How can a small helical protein cover exposed nonpolar side chains while also satisfying the charges beside them? That is the problem posed by this site on a TetR family transcriptional regulator.

The target: MTSGDDVKDADAALVNGEAPPSRHVPLDRGRILDAAISYIDEQGLAGLTMRRLGQALGVEAMALYRYVAGKEELLDGVVDRLVAGMQADAQVLDRPSDGWQDFVQRLAHGVRRVALAHPKAFPLVASRPPEAPWLRPPLRSLEWVEAFLAGLESEGFSDEAAVAAYRAFTSFLLGHLLLEVSTLGADLGPLDVMEESVEPGLEDFPMVSRLRRQLAEDKAAVEFEEALEELLNRMALVRQEGNAG

The starting binder: SSLEKKIKRLKKIAKRLEKIIRGLLKIYYKLKKELEEDDEDEDNEEIKEEIAALYDILVALMDELDDTEEELEKETRKLRAAQFAQFFAAIFS

All structures and outcomes here are predictions from computation, and none has been checked by experiment.

At the start, binder helices 1 and 2 cover target M62 and Y65, while helix 2 forms salt bridges with target R51, K71 and D187. A loop leading to helix 3 reaches target P190 and L191. Each mutant is built on the best design so far and compared with it, and only gains are carried forward.

## Positions 55 and 80

What does Y55R+R80P do in helix 2 and the following loop? It brings a predicted gain and becomes the best design so far. Binder Y55 packs against target M62; arginine keeps that contact and adds a salt bridge to target E60, plausibly because its long stem ends in a positive charge. Proline gives up R80's contact with target S127. The pose also shifts, so neither substitution can take sole credit.

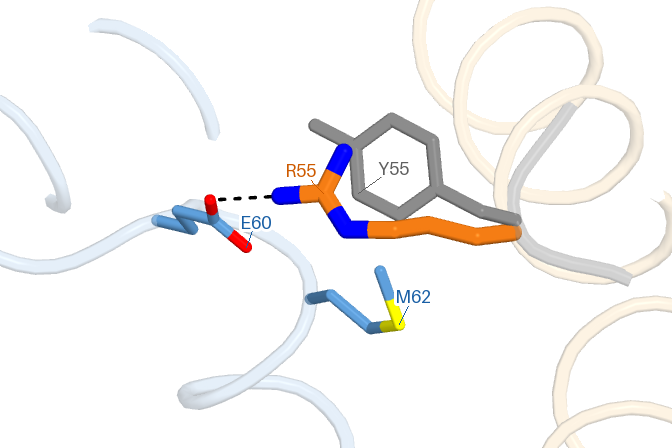
Y55R beside target E60 and M62, with the old side chain gray, the new one orange and target residues blue. Throughout, dashed lines are the polar contacts of just the one model drawn; the description keeps to bonds found in a majority of the models.

## Positions 65 and 87

How does L65D+F87I fare? The predicted loss is large, and no reliable pose emerges. Binder L65 in helix 2 rests against target Y65, whereas F87 in helix 3 has no stable partner. The likelier culprit is aspartate, since burying a charge against an aromatic ring is costly.

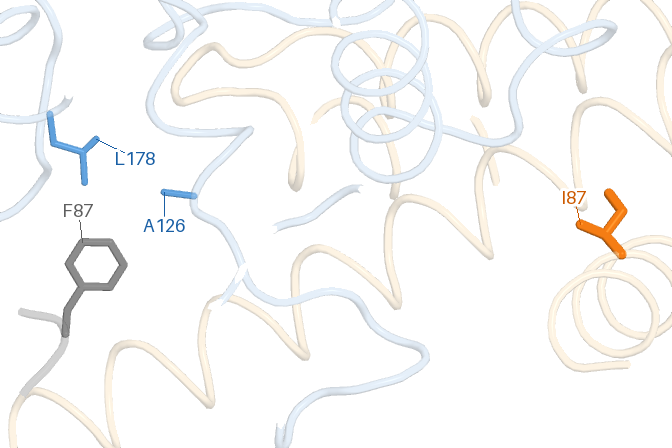
F87I overlaid on the earlier pose, near target A126 and L178.

## Positions 73 and 79

What follows from E73I+L79N? This mutant is predicted to bind more weakly, with its placement uncertain. Binder E73, on helix 2, touches target A46 and pairs with target K71; L79, in the loop, makes no lasting contact. Isoleucine cannot form that salt bridge, which may explain the loss.

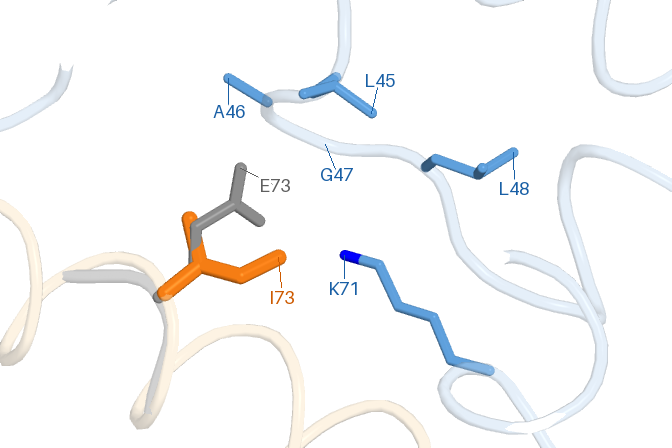
E73I overlaid on the earlier pose, near target A46 and K71.

## Positions 80 and 87

What about the larger side chains of P80L+F87W? They are predicted to be tolerated, with no real change. Neither original residue holds a steady contact. In a shifted pose, leucine grazes target A126 and tryptophan lies against target P138, L174 and L178. Added nonpolar contact evidently need not bring a gain, and the mutant is set aside.

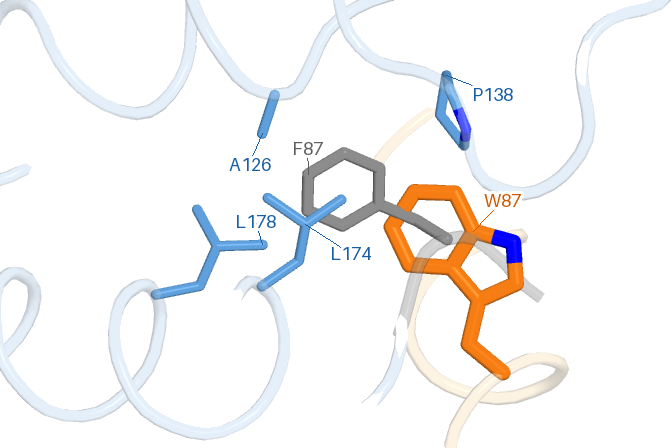
F87W near target P138, L174 and L178, with the old binder overlaid on the new pose.

## Positions 66 and 73

How does helix 2 respond to D66L+E73N? The pair is predicted to be severely damaging and yields no dependable pose. Binder D66 hydrogen-bonds to the backbone of target M50 and R51 and pairs with R51's charge, while E73 pairs with target K71. Losing both acids may be too much, though their shares cannot be separated.

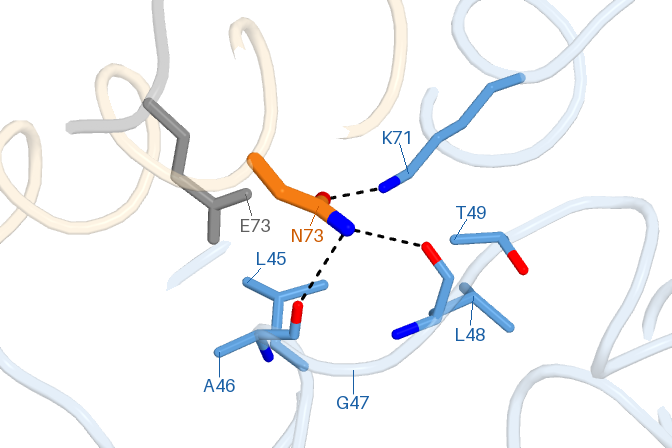
E73N near target A46, T49 and K71.

## Positions 73, 81 and 92

Where does E73R+A81S+F92Y lead? To a predicted loss, without a trustworthy pose. Binder A81 in the loop and F92 in helix 3 have no consistent partners, so suspicion falls on position 73, where arginine would meet target K71 with a like charge.

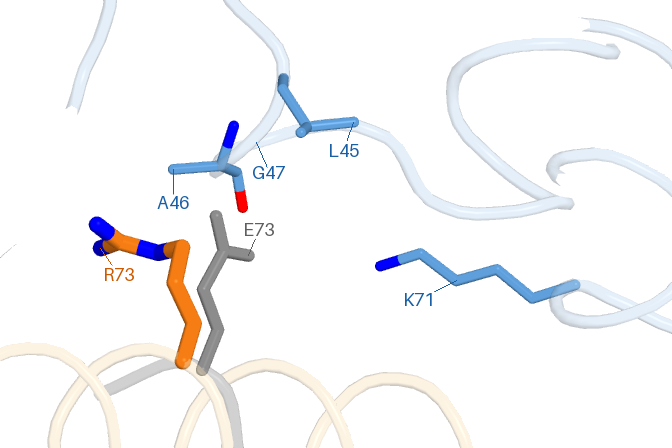
E73R near target A46, G47 and K71.

## Positions 29, 70 and 90

What happens when Y29V+E70Y+A90D alters all three helices? Predicted binding weakens, and the arrangement becomes uncertain. Binder Y29 lies against target R66, which the shorter valine may not reach. E70 touches target T49 and pairs with target R52, a salt bridge tyrosine cannot make. A90 has no steady contact, and the blame cannot be assigned.

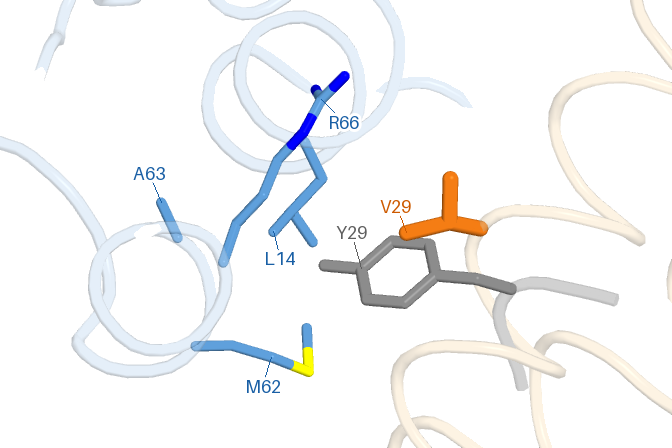
Y29V near target M62 and R66.

## Positions 21 and 84

What do the new charges of I21E+F84R bring? A large predicted loss, with no convincing pose. Binder I21 in helix 1 covers target Y65, and F84 in the loop covers target L191. Both substitutions put charge where nonpolar surfaces meet, probably at the cost of stripping away its water.

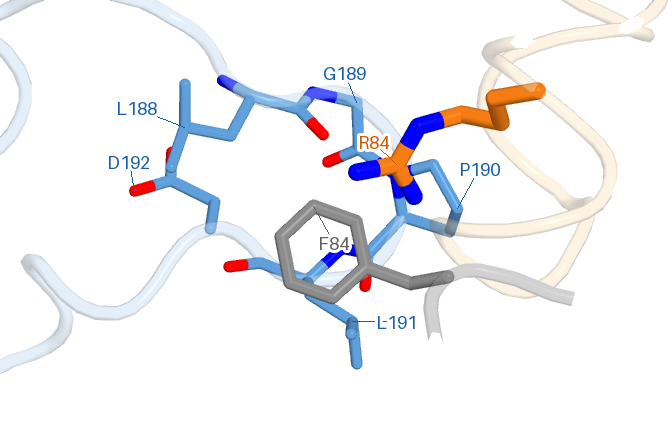
F84R overlaid on the earlier pose, near target L188, P190 and L191.

## Positions 25, 67 and 70

How does L25F+D67E+E70Q compare? It is predicted to be damaging and leaves the pose unresolved. Binder L25 in helix 1 fits against target M62 and Y65, where a rigid ring may crowd. Glutamine removes the charge that pairs E70 with target R52, while D67 has no stable partner. No single cause is isolated.

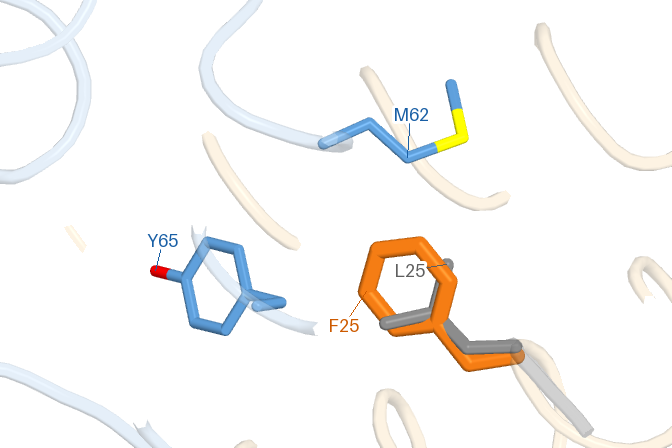
L25F overlaid on the earlier pose, beside target M62 and Y65.

## Positions 22 and 70

What comes of the two amides in R22Q+E70N? The mutant is predicted to bind more tightly and is carried forward. In helix 1, R22 only grazes target A69, whereas glutamine hydrogen-bonds to the backbone of target Y65, a plausible source of the gain. Asparagine gives up the salt bridge to target R52 and just brushes target L48, T49 and K71, so that bridge appears dispensable. The pose shifts, bringing binder F84 onto target L179.

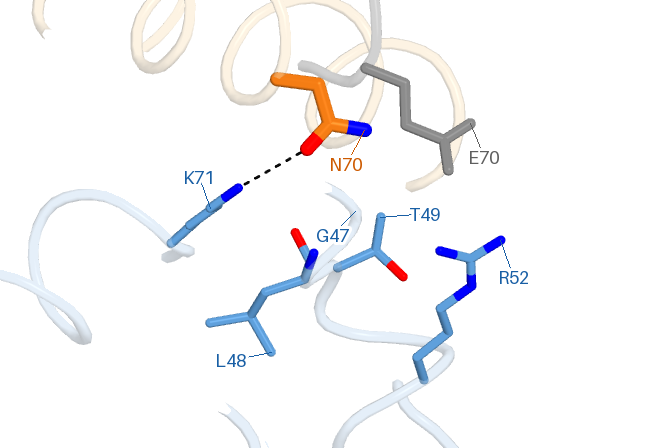
E70N near target T49, R52 and K71.

## Positions 78 and 80

What effect does K78Y+P80L have where helix 2 ends? Predicted binding is essentially unchanged, so neither substitution stays. Tyrosine settles on target P190, which lysine only skims. Leucine trades proline's glancing contacts with target S127, L188 and L191 for packing against target A126. Binder R55 meanwhile leaves target M62, perhaps offsetting any benefit.

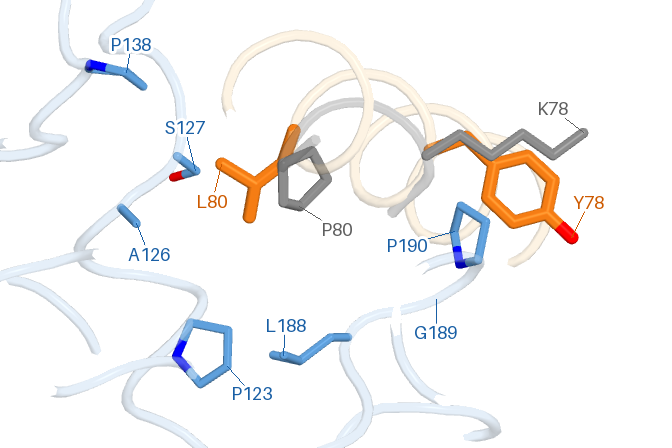
K78Y+P80L near target A126, S127 and P190.

## Positions 70 and 85

What happens with N70E+A85K? It is predicted to be advantageous and becomes the best design so far. The restored glutamate packs against target T49, which asparagine merely brushes, while position 85 in helix 3 has no steady contact before or after. In the shifted pose, binder D66 regains a salt bridge with target R51, but other contacts, including F84's with target L179, disappear. The contacts do not clearly explain the gain.

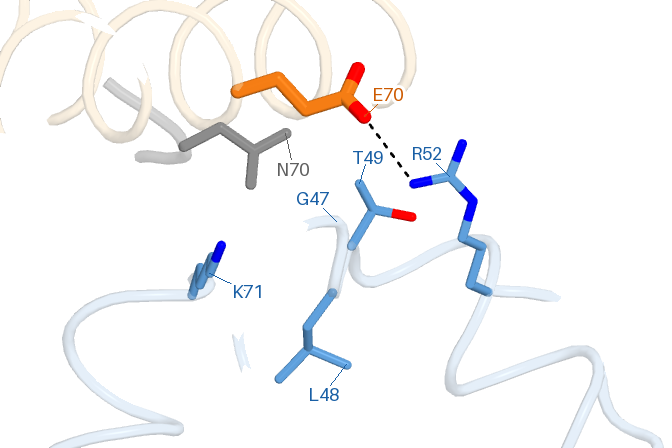
N70E near target T49, R52 and K71.

## Positions 66, 72 and 73

What does D66M+L72N+E73D do to helix 2? The result is a predicted gain, and all three substitutions are kept. Binder D66's backbone hydrogen bond to target M50 and salt bridge to target R51 give way to methionine packing against target M50, R51, A61 and Y65. Binder D67 now pairs with R51, D73 preserves the bridge to target K71, and position 72 still only grazes target E72.

Why might this differ from D66L+E73N? Flexible methionine may fit better than branched leucine, and position 73 stays acidic, but the surrounding design differs too.

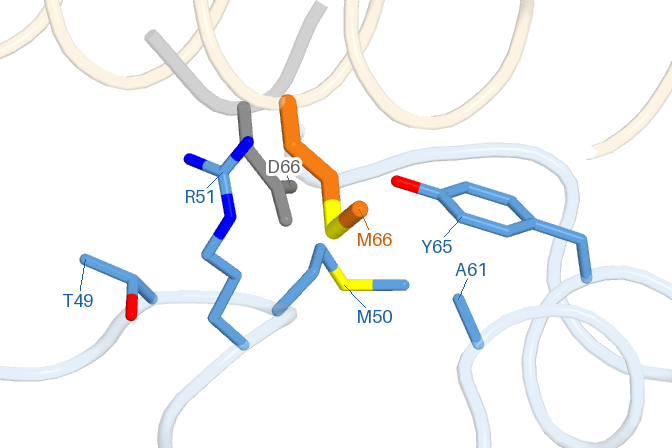
D66M near target M50, R51, A61 and Y65.

## Positions 18, 44 and 62

How does E18Q+N44G+M62V perform? It is predicted to be neutral and is not retained. In helix 1, glutamine keeps E18's contact with target A69 but loses target G70. In helix 2, valine still touches target M62 and Y65 but not A61, and position 44 has no steady partner either way. Binder D63 loses a salt bridge to target R51, so these particular contacts seem to have some slack.

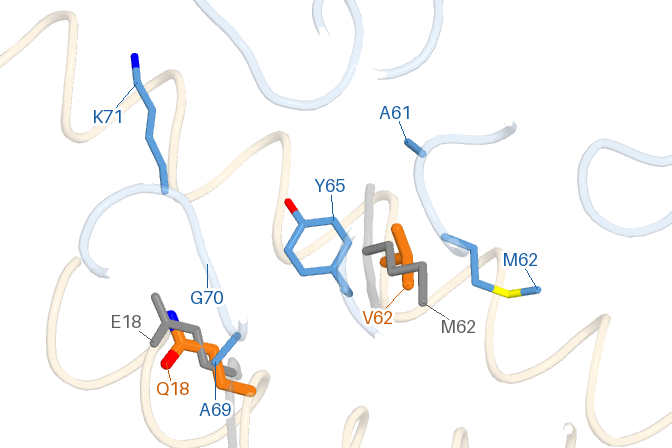
E18Q+M62V near target A61, M62, Y65 and A69.

## Positions 55 and 73

What is the outcome of R55W+D73Q? It is predicted to bind far more weakly. Tryptophan packs against target M62 but forfeits R55's salt bridge to target E60. Glutamine exchanges D73's bridge to target K71 for a hydrogen bond to the backbone of target A46. The pose shifts, also separating binder Y28 from target M62 and binder D63 from target R51. Neutral contacts apparently cannot replace both charge pairs.

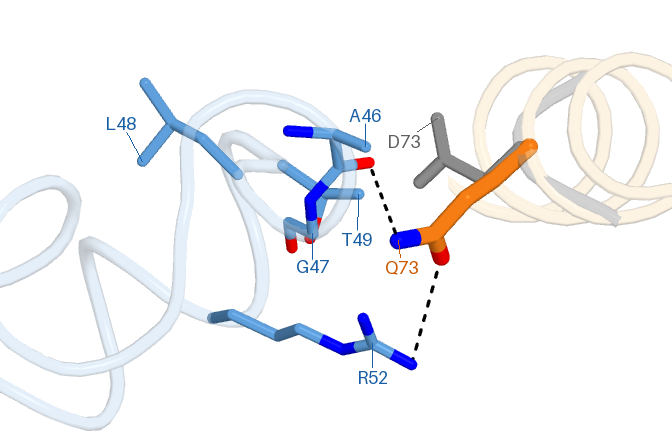
D73Q near target A46, G47 and T49, with the old binder overlaid on the new pose.

## What this target wants

The best design overall carries R22Q+Y55R+D66M+L72N+E73D+R80P+A85K. It has a confidently modelled interface and is predicted to bind far more tightly than the start.

Its sequence: SSLEKKIKRLKKIAKRLEKIIQGLLKIYYKLKKELEEDDEDEDNEEIKEEIAALRDILVALMDELMDTEEENDKETRKLPAAQFKQFFAAIFS

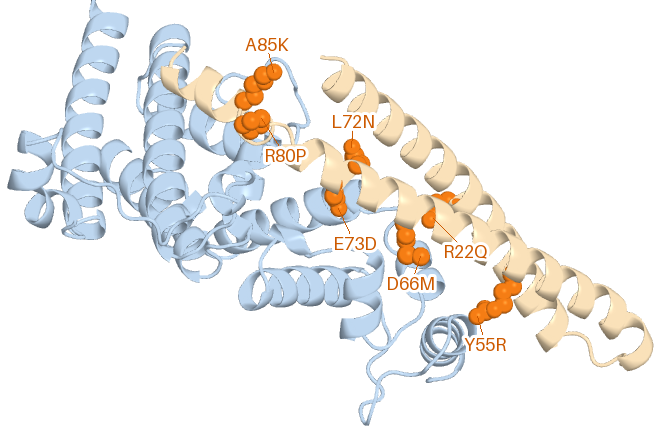
The final complex, with the target pale blue, the binder pale orange and side chains that differ from the start as orange spheres.

The predictions favor a nonpolar center over target M62 and Y65, built from binder L25, Y28, L58, M62, L65 and M66, with some latitude at 62. Binder Y29 covers target R66, and Q22 offers an amide to the backbone of target Y65. Farther along, binder F84 meets target P123 and L188, while F87 and I91 cover the target helix around G175.

Around that center, the predictions favor complementary charges: arginine at binder 55 for target E60, acids at 63, 67 and 70 for target R51, and R77 for target D187. The most consistent pattern is an acid at binder 73 facing target K71, since every mutant lacking it shows a predicted loss.

They argue against removing that acid, placing charges at binder 21, 65 or 84, or enlarging L25, and extra bulk at 78, 80 or 87 offers no predicted benefit. Because every mutant combines substitutions, each of these preferences remains an inference.